Fitting a minibinder to a Streptomyces tetratricopeptide repeat protein

How can a small helical protein grip a surface that is part helix and part loop, with oily and charged groups side by side? This site on a Streptomyces tetratricopeptide repeat protein mixes aliphatic and polar residues on its helices, while its loop sets bulky tryptophans beside positively charged arginines.

Target sequence: SRGNLATALRALGRYQEAADLHQQNFTDCERVLGPDHPHTLTSRNNLATALRALGRYQEAADLHQQNLTDRERVLGPDHPHTLTSRNNLASTLNTASRSQRWRWPWRRTRSSPAR

Starting binder, 70 residues long: SDDERAIDELERRMDSILDMIESGGDPSEIARDIKSTKELVGRYKKEHPGVDFSQYERGFKILQILADNL

Here is the predicted structure of the unmutated complex.
């Protein structure tokens, strides 16, 4: 399946290809199964994980935060899948904070017109 | 400008809270500083109607997640 191919590509370090397939899978799941379906939430988690591997930390954090919000609503705050989303968000933020490309949401983007 | 000074103050406060979390600071002090900063945003929304504060609201959720997971 498309999901299995994306997982294999990630294991081989082909992260952009994996992210593209996970994006398509998430879009299809959301359309066919709806935004709250467990497969839709799993596919969004897989997409966020692939984006993190690409160093696209803002996108990954946004998706994990959206998953956390949705799982808290659908499953409750103590459900194991909700706890997984909380941990994935925290782990992503911790990894991202070590990257020089990361910017916390509250910091203004600095402009350097005199380069 | 007054808008720029408000934004600078919020940025400093958010950075201070982050520094406390990362250095293992007092959880009660972290919680108080998050609360007081949320209250400051509430006041600044009235005083600075042309400024978008949504990034600070997103930031509070992030800071809370980090504080809770230490």
């Amino acid at each position: 399946s498309r999901g299995n191919l994306a997982t294999a590509l990630r294991a081989l370090g082909r992260y952009q290809e994996a992210a593209d397939l996970h994006q398509q899978n998430f879009t299809d799941c959301e359309r066919v199964l709806g935004p709250d379906h467990p497969h839709t939430l799993t596919s969004r988690n897989n997409l966020a994980t692939a984006l993190r591997a690409l160093g696209r930390y803002q996108e990954a954090a946004d998706l994990h935060q959206q998953n956390l919000t949705d799982r808290e609503r659908v499953l409750g705050p103590d459900h194991p899948h909700t706890l997984t989303s909380r941990n994935n968000l925290a782990s992503t933020l911790n990894t991202a904070s070590r990257s020089q490309r990361w910017r916390w949401p509250w910091r203004r983007t600095r402009s350097s017109p005199a380069r | 400008s007054d808008d720029e000074r408000a934004i600078d103050e919020l940025e400093r406060r958010m950075d201070s809270i982050l520094d406390m979390i990362e250095s293992g600071g007092d959880p009660s002090e972290i919680a108080r500083d998050i609360k007081s900063t949320k209250e400051l945003v509430g006041r600044y929304k009235k005083e600075h109607p042309g400024v978008d504060f949504s990034q600070y609201e997103r930031g509070f959720k992030i800071l809370q997640i980090l504080a809770d997971n230490l």

All complexes here are computed models, and the binding outcomes are predicted from them rather than measured. Each step makes one or more replacements in the running best, which at first is the starting binder.

Step 1. In the binder's first helix, Asp8 forms a salt bridge with target Arg108, and Glu11 rests against target Arg107. What does D8L/E11Q do?

Result: Predicted affinity is about the same, so the pair is not kept. Leu8 has no lasting contact and binder Ile7 loses Arg108, but Gln11 hydrogen-bonds to the backbone of target Trp106. That gain may offset the losses.

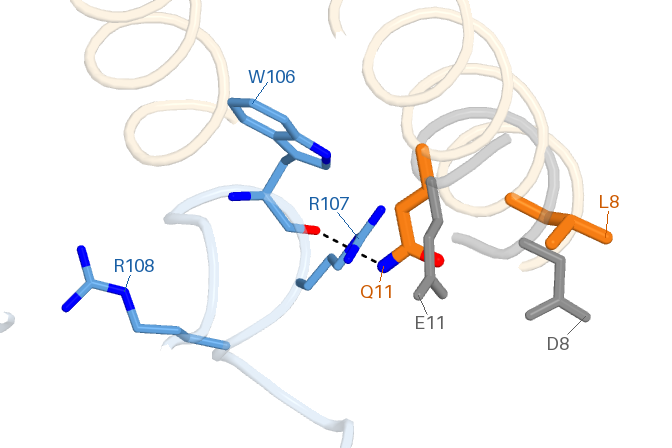
D8L/E11Q near target Trp106, Arg107 and Arg108, with old side chains gray, new ones orange and target residues blue. These views use one predicted model apiece and draw its polar contacts as dashes; a bond that most other predictions lack is treated as absent in the text.

Step 2. Tyr56 and Leu63, in the binder's third helix, both lie against target Trp106. How does Y56V/L63M fare?

Result: The variant is expected to be a far weaker binder and is dropped. It cannot be placed reliably on the target. A smaller side chain and a more flexible one may support the tryptophan poorly, but their effects cannot be separated.

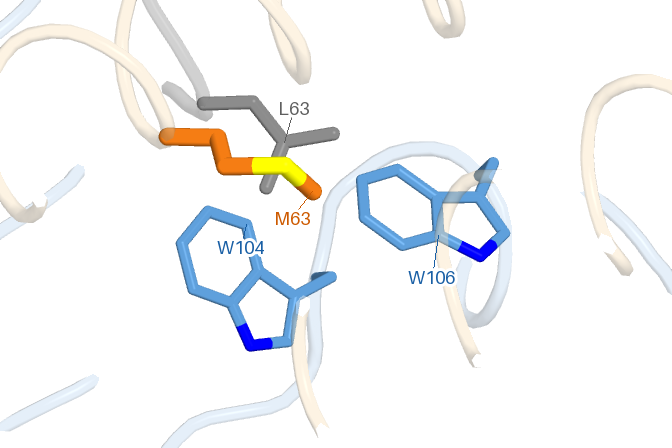
L63M with target Trp104 and Trp106.

Step 3. Binder Met14, in the first helix, shares target Trp106 with binder Leu63. What follows from M14I/L63W?

Result: This pair underperforms greatly in silico and is discarded. No dependable pose emerges. Added branching or a large ring could crowd Trp106, though neither replacement can be singled out.

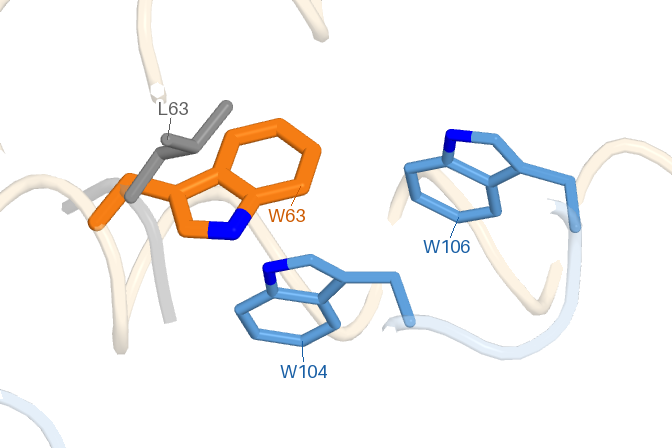
L63W beside target Trp104 and Trp106.

Step 4. Leu18 in the binder's first helix contacts target Trp104 and Trp106, while Arg58 in its third grazes target Gln65 and Pro105. What is the effect of L18V/R58M?

Result: The pair is expected to reduce affinity and is not kept. The binding geometry is uncertain. Valine may be too short to reach both tryptophans, but losing the arginine could also matter.

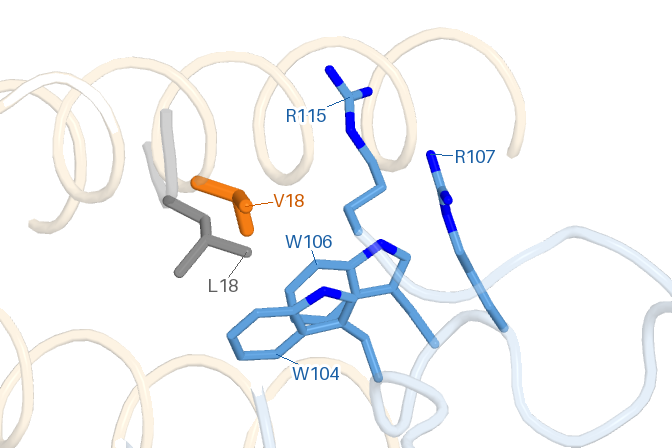
L18V with target Trp104, Trp106, Arg107 and Arg115.

Step 5. From the binder's third helix, Ile65 meets Arg86 and Ala90 on the helical part of the target. What happens with I65W?

Result: A much weaker binder is expected, and Ile65 stays. The model finds no convincing arrangement, possibly because an indole ring needs more room than these facing helices allow.

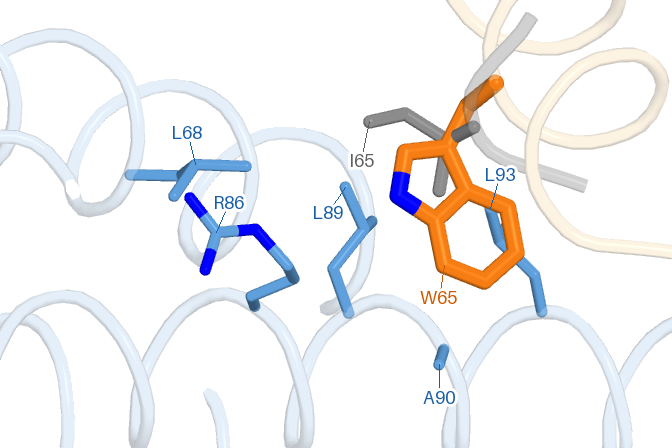
I65W among target Leu68, Arg86, Leu89, Ala90 and Leu93.

Step 6. Gln55, in the binder's third helix, only brushes target Pro105 and Trp106. Does Q55S change anything?

Result: The two designs perform alike in silico, and the running best stands. Serine brushes the same residues, suggesting that little depends on side-chain length here.

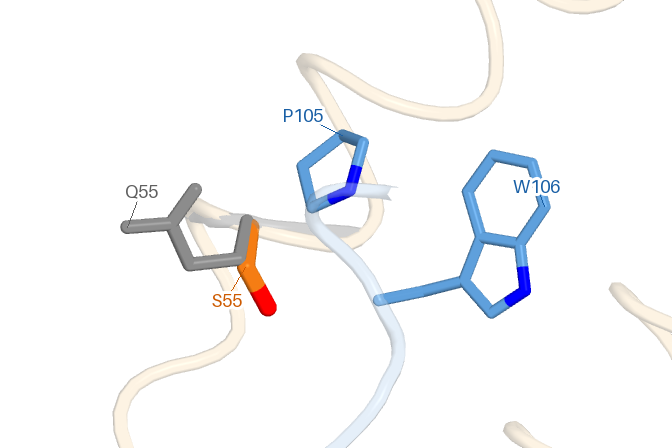
Q55S near target Pro105 and Trp106.

Step 7. Ile7, in the binder's first helix, leans on target Arg108. How does I7V compare?

Result: Affinity is expected to stay level, so Ile7 remains. Valine still reaches Arg108, and the extra carbon of isoleucine appears dispensable.

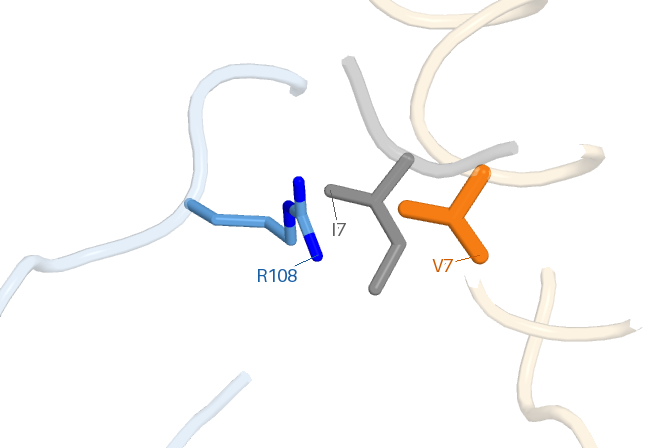
I7V beside target Arg108.

Step 8. Near the start of the binder's first helix, Glu4 makes marginal contact with target Arg108. What does the shorter acid of E4D bring?

Result: No clear change in affinity is predicted, and Glu4 stays. Asp4 forms a salt bridge with Arg108, while binder Arg58 gains one with target Asp62 and lies against target Gln65. These added contacts do not explain the flat outcome.

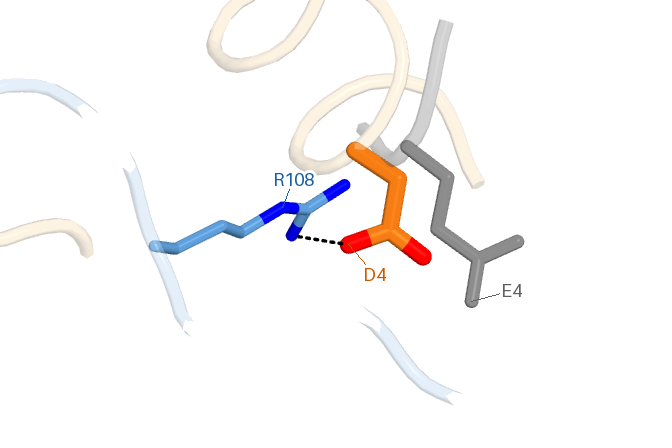
E4D beside target Arg108.

Step 9. Binder Met14 lays an unbranched side chain against target Trp106. How does M14W perform?

Result: It underperforms by a wide margin in silico and is set aside. With no trustworthy pose, the reason is an inference: a rigid ring may not fit where methionine can bend around the target's tryptophan.

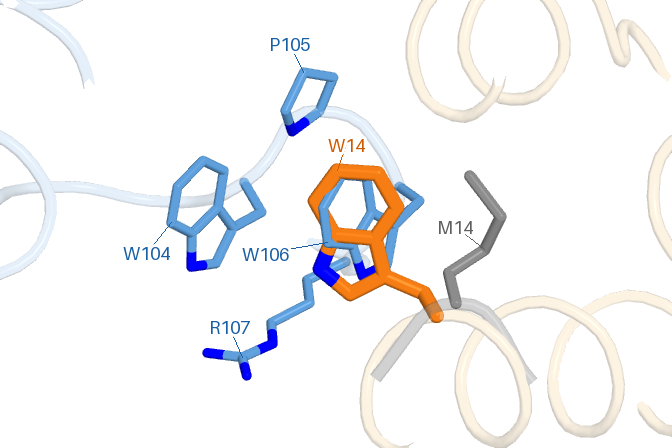
M14W laid onto the earlier design's pose, with target Trp104, Pro105, Trp106 and Arg107.

Step 10. Binder Glu11 touches target Arg107, and binder Ile65 touches target Arg86 and Ala90. What comes of E11V/I65N?

Result: The pair is expected to reduce affinity sharply and is dropped. Its contacts cannot be assigned reliably. Polar asparagine may be costly to bury against Ala90, although valine, a poor helix former, could contribute too.

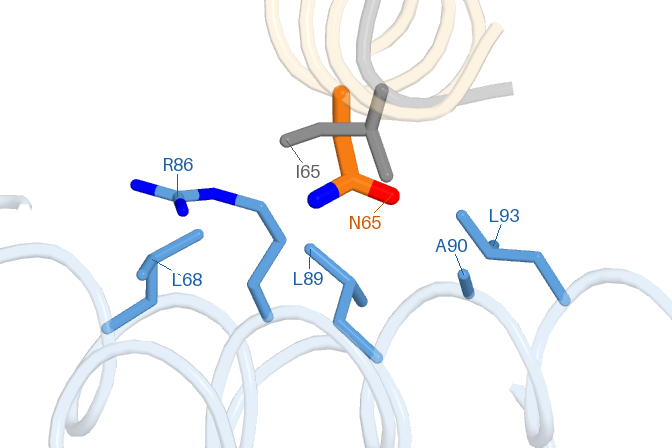
I65N among target Leu68, Arg86, Leu89, Ala90 and Leu93.

Step 11. Lys61, in the binder's third helix, just reaches target Gln65. What does K61R do?

Result: The variant is expected to bind about equally well and is not adopted. Arg61 forms a salt bridge with target Glu72, but competition from water may leave that pairing little net value.

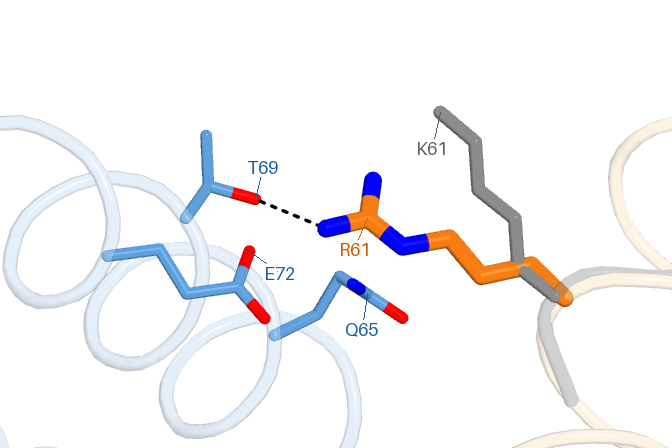
K61R with target Gln65, Thr69 and Glu72.

Step 12. Binder Ile65 still sits against target Arg86 and Ala90. How does I65V fare?

Result: The variant is expected to be a stronger binder and becomes the running best. Val65 keeps both contacts and adds target Leu89, and binder Arg58 gains a backbone hydrogen bond with target Gln65. A compact nonpolar side chain may let the helices settle together, which also fits the poor predictions for the tryptophan and asparagine variants.

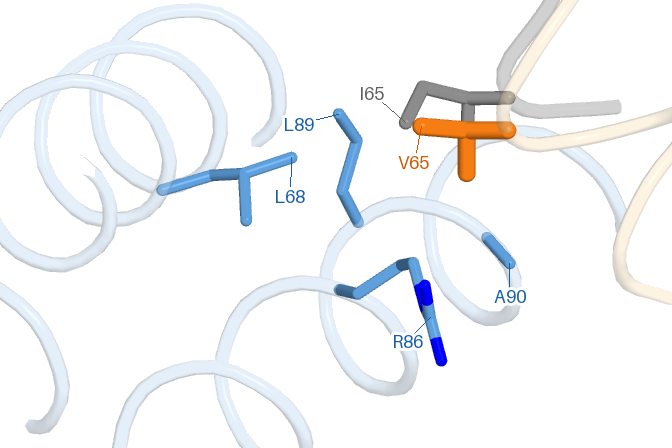
I65V among target Leu68, Arg86, Leu89 and Ala90.

Step 13. Asp15, in the binder's first helix, hydrogen-bonds to target Trp106 and forms a salt bridge with target Arg107. What is the effect of D15L?

Result: This replacement is expected to reduce affinity greatly, so Asp15 stays. Leucine touches both residues but makes neither polar bond. Nonpolar contact apparently cannot stand in for the carboxylate.

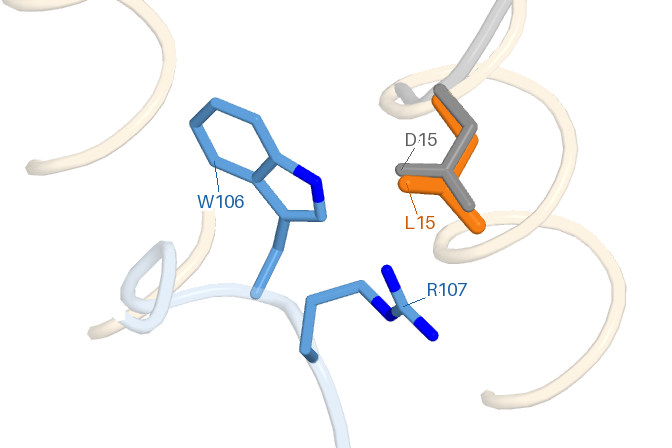
D15L with target Trp106 and Arg107.

Step 14. Gly59, in the binder's third helix, has only glancing contact with target Pro105 and Trp106. What happens when G59M adds a side chain?

Result: In silico the variant falls far short of the running best, and it is discarded. Its placement is unresolved. Glycine may leave a hollow for the target's loop that methionine would block.

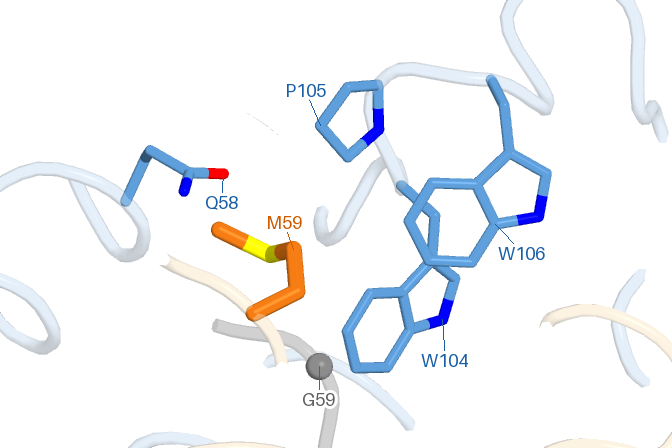
G59M near target Gln58, Trp104, Pro105 and Trp106.

Step 15. In the running best, which now carries Val65, binder Glu4 has no persistent target contact. What does E4D do in this setting?

Result: Expected affinity is essentially unchanged, and the replacement is not carried forward. Asp4 again pairs with target Arg108, perhaps too near the solvent for the salt bridge to count.

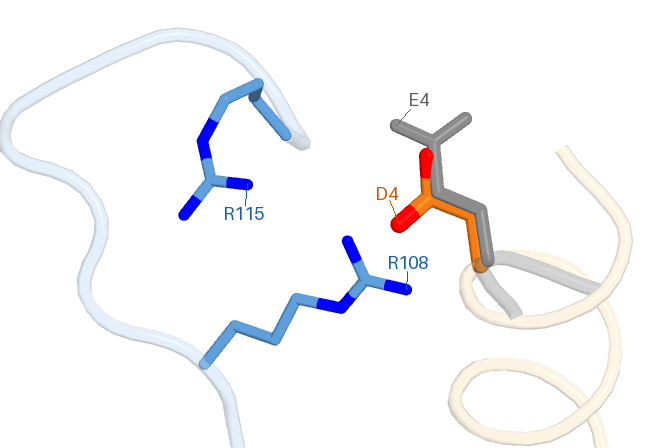
E4D with target Arg108 and Arg115.

Step 16. Glu22 in the binder's first helix skims target Trp104, while Ile62 in its third contacts target Leu93, Trp104 and Pro105. How does E22G/I62L compare?

Result: It outperforms the running best in silico and takes its place. Leu62 keeps those partners and adds target Trp102, Gly22 makes no stable contact, and binder Arg58 loses its hydrogen bond with target Gln65. Leucine's shape may suit this hydrophobic cluster better, but removing the glutamate could also contribute.

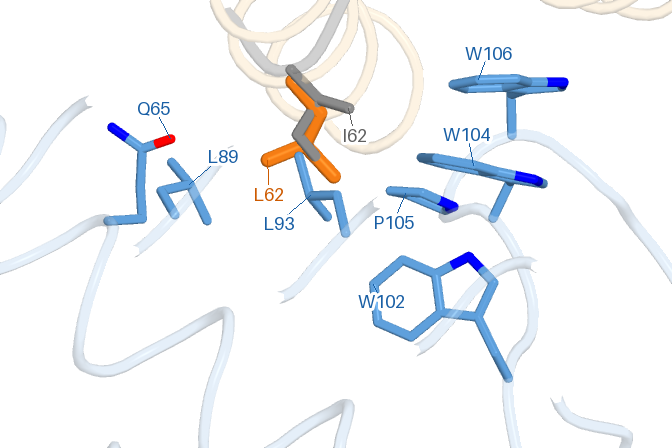
I62L among target Gln65, Leu89, Leu93, Trp102, Trp104, Pro105 and Trp106.

Step 17. Binder Met14 rests on target Trp106, and binder Arg58 now lightly touches target Pro105. What follows from M14Q/R58K?

Result: A far weaker binder is expected, so the running best holds. No reliable complex is obtained. Lysine preserves the charge, making the polar glutamine the likelier cause, though this pair alone cannot show it.

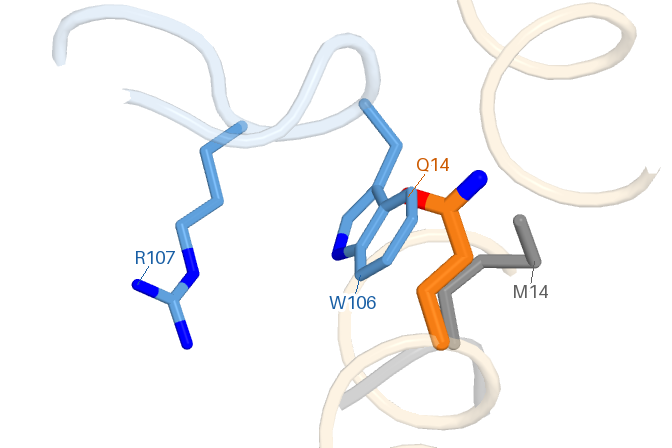
M14Q laid onto the earlier design's pose, with target Trp106 and Arg107.

Step 18. What does M14Q do by itself, changing the binder's contact with target Trp106 while leaving binder Arg58 intact?

Result: It too is expected to reduce affinity greatly and is dropped. The pose is again uncertain, but this replacement alone suffices for the loss. Together with the isoleucine and tryptophan variants, it suggests a need for both nonpolar character and methionine's pliable shape.

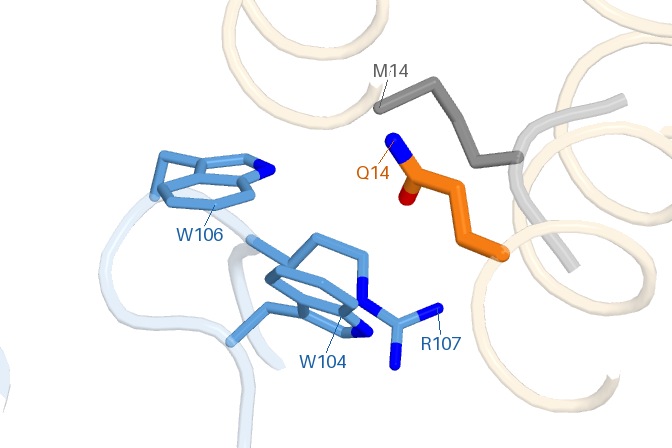
M14Q near target Trp104, Trp106 and Arg107.

The best design overall carries E22G/I62L/I65V. It is expected to be a far stronger binder than the starting design, and its interface is modeled with confidence.

Final sequence: SDDERAIDELERRMDSILDMIGSGGDPSEIARDIKSTKELVGRYKKEHPGVDFSQYERGFKLLQVLADNL

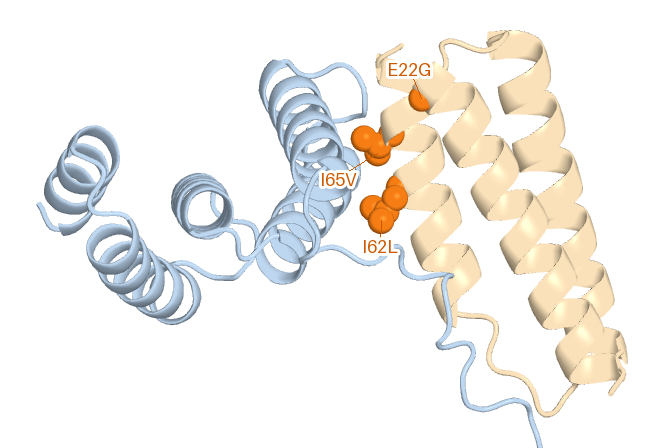
The whole final complex, with the target pale blue, the binder pale orange and side chains that differ from the start as orange spheres.

The predictions favor a binder that closely surrounds target Trp106. Binder Met14, Leu18, Tyr56 and Leu63 supply the nonpolar surface, while Asp15 bonds to that tryptophan and to target Arg107. The evidence is clearest for a flexible hydrophobic side chain at binder position 14, a carboxylate at 15 and open space at 59. The case for keeping Leu18, Tyr56 and Leu63 rests on paired replacements.

Along the binder's third helix, the predictions favor modest aliphatic side chains: valine at 65 against target Leu89 and Ala90, and leucine at 62, tested only alongside Gly22, against target Leu93, Trp102, Trp104 and Pro105. Binder Leu66 extends this surface and binder Asn69 hydrogen-bonds to target Asn87, though neither is varied.

The changes to avoid, by these predictions, are added bulk at binder positions 14, 59 and 65, a polar side chain at 14 and a nonpolar one at 15. Extra salt bridges from binder positions 4 and 61 bring no clear gain in predicted affinity.